# Nanobody variants against La-related protein 1C

The target is the HTH La-type RNA-binding domain of Arabidopsis thaliana La-related protein 1C.

Target sequence: HYQDPPLHMKLHKQIQYYFSDENLITDIYLRGFMNNEGFVPLRVVAGFKKVAELTDNIQQIVEALQNSPHVEVQGDFIRKRDNWQNWVLR

Starting nanobody, numbered sequentially: EVQLVESGGGLVQPGGSLRLSCAASGFTISSNDMSWVRQAPGKGLEWIGRISSGGGTYYNPSLQSLVTISRDNSKNTLYLQMNSLRAEDTATYYCARFTGSDTLSFYWGQGTTVTVSS

All structures and binding effects described here are computed predictions, not measurements.

## G to M at position 100

Does this CDR3 mutation undermine the starting design's predicted binding?

Result: Yes, severely. Binder G100 only grazes target E37, and with methionine no reliable complex emerges. The loop may need glycine's small size or flexibility. The starting design remains the parent.

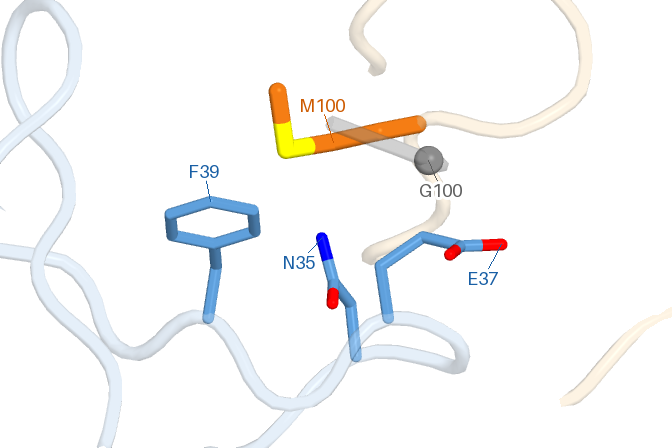
G to M at position 100, with the old residue gray, the new orange, and target N35, E37 and F39 blue. Here and below, any dashes link polar atoms that lie close in one sampled model; a bond that most other predictions lack is treated as absent in the text.

## F to H at position 98

Does histidine here in CDR3 make the modelled association less stable?

Result: No, stability is about the same. Binder F98 rests against target F33, M34 and N35, whereas H98 hydrogen-bonds to the M34 backbone. Polar contacts may offset the lost packing. The parent stays.

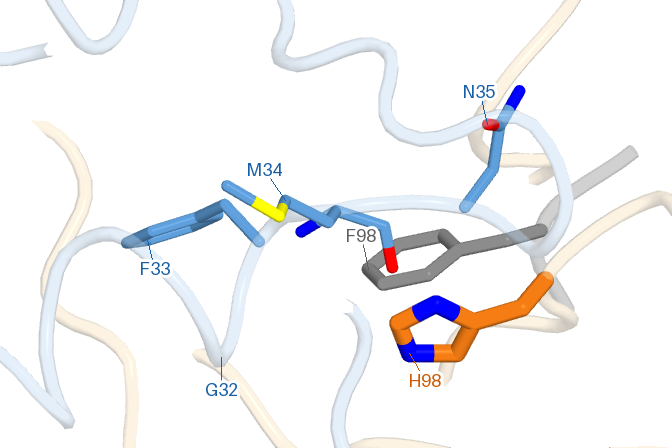
F to H at position 98, beside target F33, M34 and N35.

## S to G at position 105

Would this CDR3 variant be expected to bind more weakly than the parent, or more strongly?

Result: More strongly, most likely. Either residue only brushes target F77, so contacts do not explain the gain. G105 is carried forward.

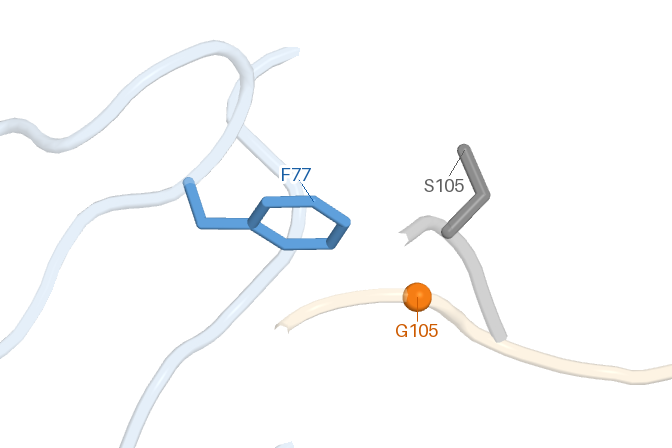
S to G at position 105, beside target F77.

## F to A at position 98

Does alanine here weaken or strengthen the binder's predicted grip?

Result: It weakens it greatly. The ring lying against target F33 and N35 is gone, and the binder cannot be placed reliably, perhaps because nothing replaces that packing. The parent stays.

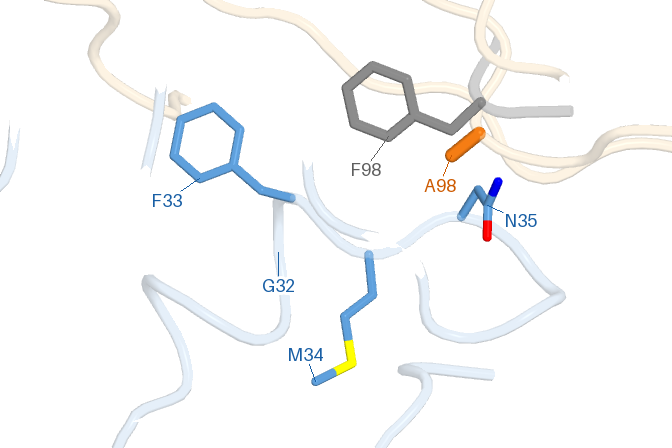
F to A at position 98, beside target F33, M34 and N35.

## T to E at position 99 and T to G at position 103

Do these CDR3 mutations undermine the parent's predicted binding?

Result: Yes, they do. Binder E99 keeps threonine's backbone hydrogen bond to target N35, and neither residue at 103 makes a lasting contact. Binder S52 leaves target R90 while binder Y58 gains target I28, an exchange that offers no clear explanation. Neither mutation is kept.

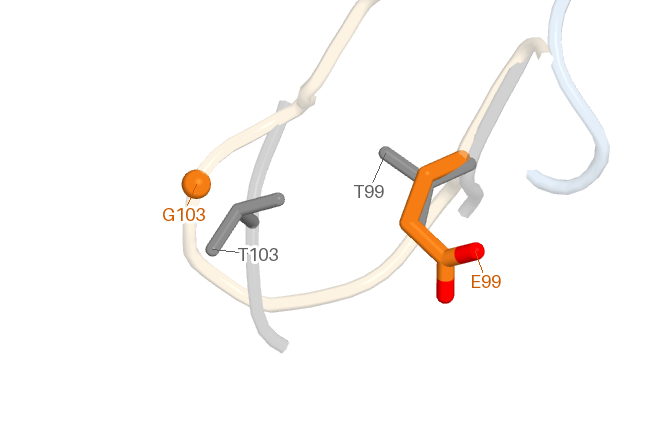
T to E at position 99 and T to G at position 103, with no target residue close enough to show.

## F to A at position 98 and T to E at position 99

Does this pair make the modelled association less stable?

Result: No, it is about as stable. Binder A98 gives up the ring's packing, E99 retains the backbone bond to target N35, and binder S101 gains a hydrogen bond to target E37. Since A98 alone fares badly, glutamate appears to compensate. The parent is unchanged.

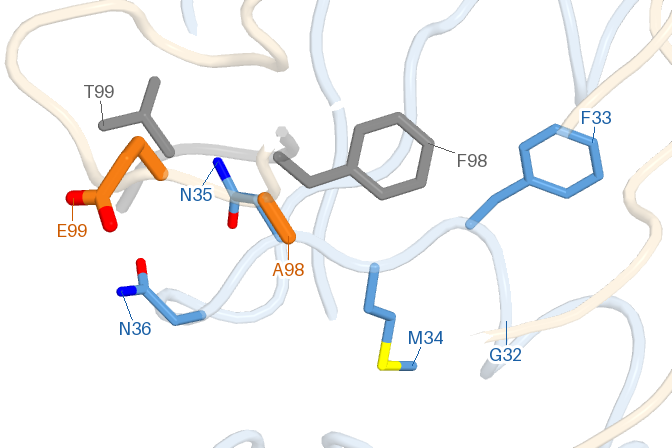
F to A at position 98 and T to E at position 99, beside target F33, N35 and N36.

## T to G at position 103

Would this variant be expected to bind more weakly or more strongly?

Result: More weakly, most likely. Binder T103 has no persistent target contact, and G103 merely skims target N35. The contacts leave the loss unexplained, though glycine may loosen the loop. The parent keeps T103.

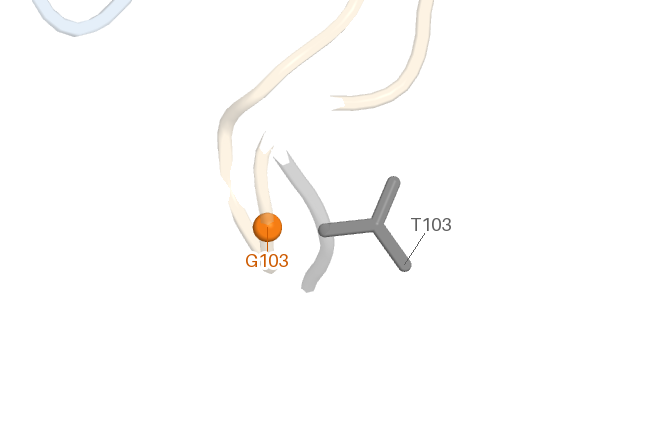
T to G at position 103, with no target residue near enough to draw.

## S to T at position 52 and L to D at position 104

Do these mutations weaken or strengthen the predicted grip?

Result: Neither, it is essentially unchanged. In CDR2, T52 lies against target R90 just as serine does. In CDR3, D104 loses only leucine's faint touch on target F77, which may be why it is tolerated. The parent stays.

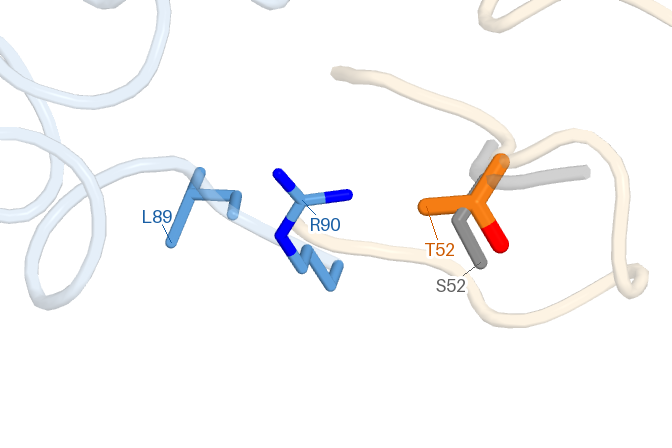
S to T at position 52, beside target L89 and R90.

## R to Q at position 50 and G to L at position 105

Does this pair undermine the parent's predicted binding?

Result: Yes, severely, leaving no credible bound arrangement. R50 in CDR2 hydrogen-bonds to the backbone of target G32, M34 and L89, which shorter, neutral glutamine may fail to bridge. Leucine could also crowd CDR3 near target F77. Either may be responsible, and both are dropped.

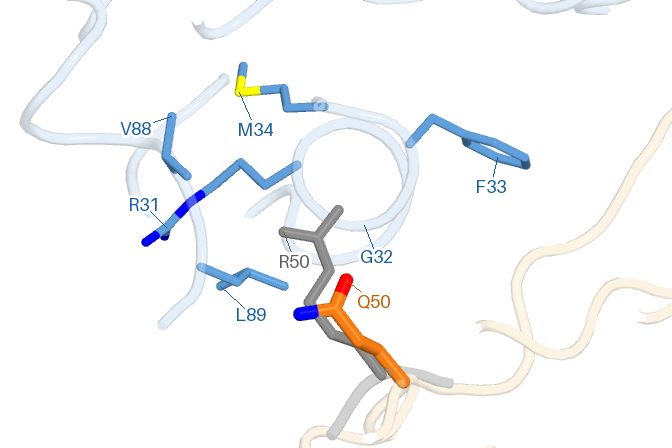
R to Q at position 50, beside target G32, M34 and L89.

## S to T at position 52 and T to D at position 99

Do these mutations make the modelled association less stable?

Result: No, it becomes more stable. Binder T52 still meets target R90, while binder D99 loses threonine's backbone bond to target N35. The binder's L104 backbone now bonds to N35, and binder Y58 and F106 gain packing against target I28 and F39, respectively. CDR3 may settle differently, but neither mutation is tested alone. Both are carried forward.

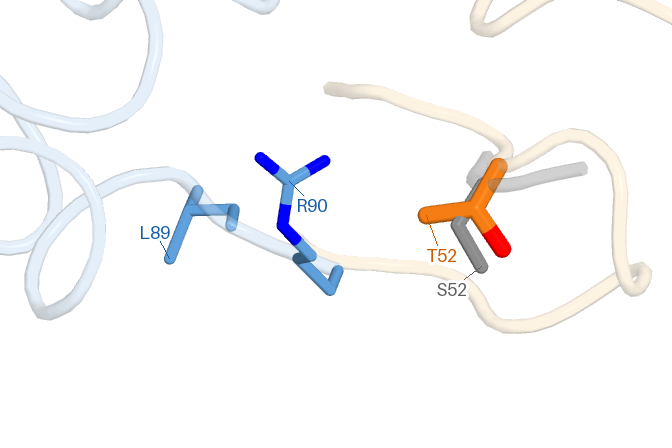
S to T at position 52, beside target L89 and R90.

## F to V at position 106

Would this CDR3 variant be expected to bind more weakly or more strongly?

Result: Far more weakly, most likely. Binder F106 spreads across target N35, F39, V40, P41 and F77. Valine yields no dependable complex, probably because it is too small to cover this largely hydrophobic patch. The parent keeps F106.

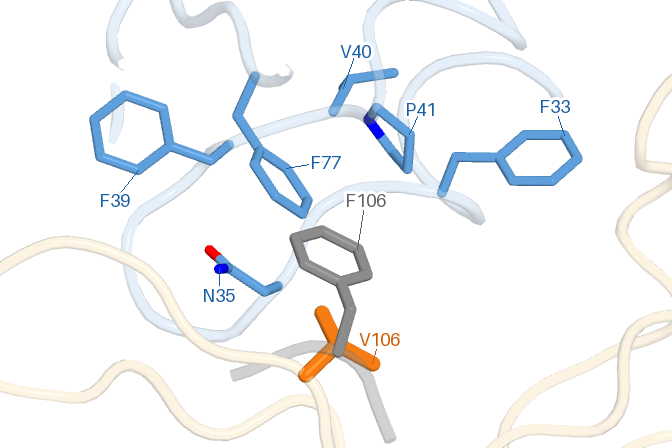
F to V at position 106, beside target F39, V40, P41 and F77.

## S to P at position 101 and T to G at position 103

Do these CDR3 mutations weaken or strengthen the predicted grip?

Result: They weaken it. Neither residue at 101 holds a target contact. Binder G103 and D99 gain hydrogen bonds to target N35 and N36, respectively, but the framework loses packing: V37 and L45 with target F33, and E46 with target Y29. Those losses may outweigh the gains. The parent stays.

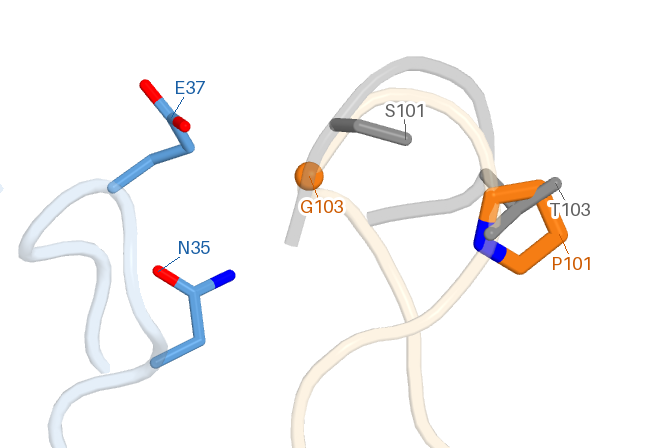
S to P at position 101 and T to G at position 103, near target N35 and E37, with the old binder overlaid on the new pose.

## F to A at position 98 and D to E at position 99

Does this pair undermine the parent's predicted binding?

Result: Yes, it does. CDR3 trades the F98 ring's packing for hydrogen bonds to target N35, N36 and E37. Meanwhile, binder V37 leaves target F33, and target Y29 loses binder E46's packing and its bond to the binder's W47 backbone. Again, loop bonds may not repay framework losses. Neither mutation is kept.

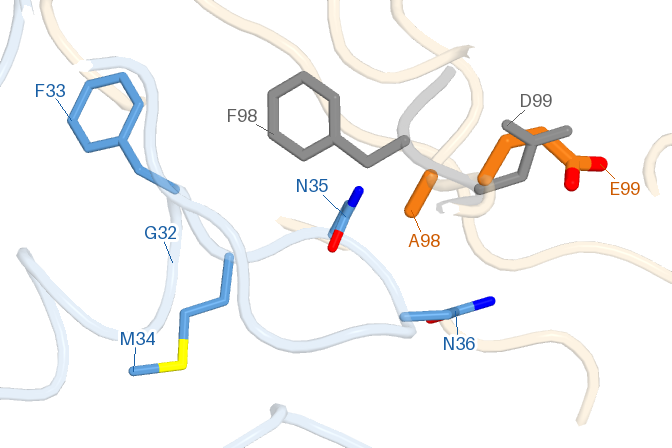
F to A at position 98 and D to E at position 99, beside target F33, N35 and N36.

## F to A at position 98 and T to G at position 103

Does this combination make the modelled association less stable?

Result: No, it becomes far more stable. In place of ring packing, binder A98 forms a backbone-to-backbone hydrogen bond with target N36, which also gains bonds from binder D33 and D99. Unlike T103, binder G103 bonds through its backbone to target N35. The framework contacts survive.

Each mutation alone hurts an earlier parent. Together, and with T52 and D99 present, the smaller residues may let CDR3 approach without displacing the framework. Both are carried forward.

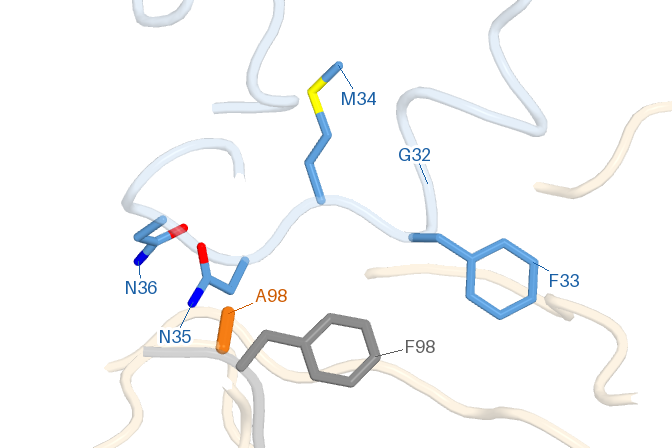
F to A at position 98, beside target F33, N35 and N36.

## R to W at position 50 and D to L at position 99

Would this variant be expected to bind more weakly or more strongly?

Result: Far more weakly, most likely, with no trustworthy complex. Tryptophan is unlikely to reproduce arginine's bonds to the backbone of target G32, M34 and L89, and leucine's side chain cannot replace aspartate's bond to target N36. Their effects cannot be separated. The parent stays.

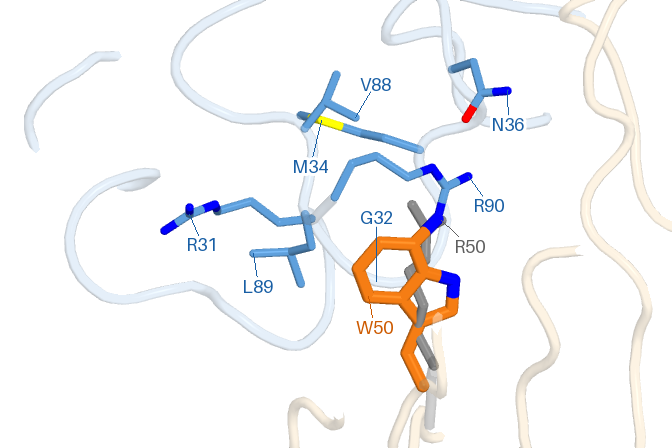
R to W at position 50, beside target G32, M34 and L89.

## The best design

The best variant, predicted to bind far better than the start, carries T52, A98, D99, G103 and G105.

Final sequence: EVQLVESGGGLVQPGGSLRLSCAASGFTISSNDMSWVRQAPGKGLEWIGRITSGGGTYYNPSLQSLVTISRDNSKNTLYLQMNSLRAEDTATYYCARADGSDGLGFYWGQGTTVTVSS

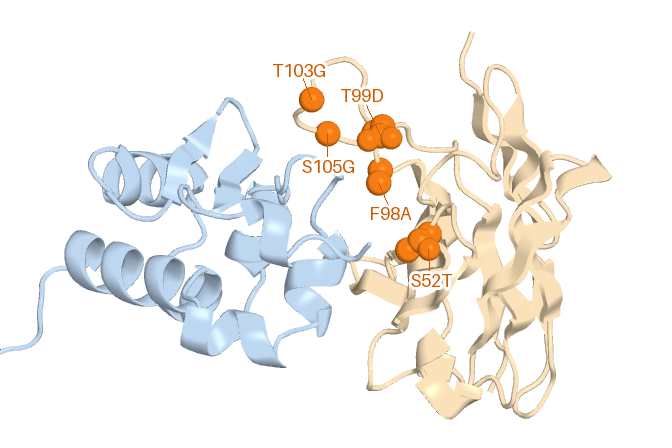
The final complex, with the target pale blue, the binder pale orange and side chains that differ from the start as orange spheres.

## What this target wants from a binder

The predictions favor a largely hydrophobic framework face, with binder V37, L45 and W47 around target F33, and W47 also covering target I28 and Y29. In CDR2, they favor R50 donating hydrogen bonds to the target backbone and aromatic Y58 against target I28, L89 and R90.

In CDR3, they favor small A98 and G103 together, alongside polar D99 and flexible G105, all hydrogen-bonding to target N35 or N36. Binder position 106 appears to need a large ring, which ends up against target F33, M34 and N35.

They disfavor methionine at binder position 100, valine at 106, the tested pairs that replace R50, and A98 or G103 introduced alone. Extra CDR3 hydrogen bonds appear unhelpful when the framework loses contact with target Y29 and F33.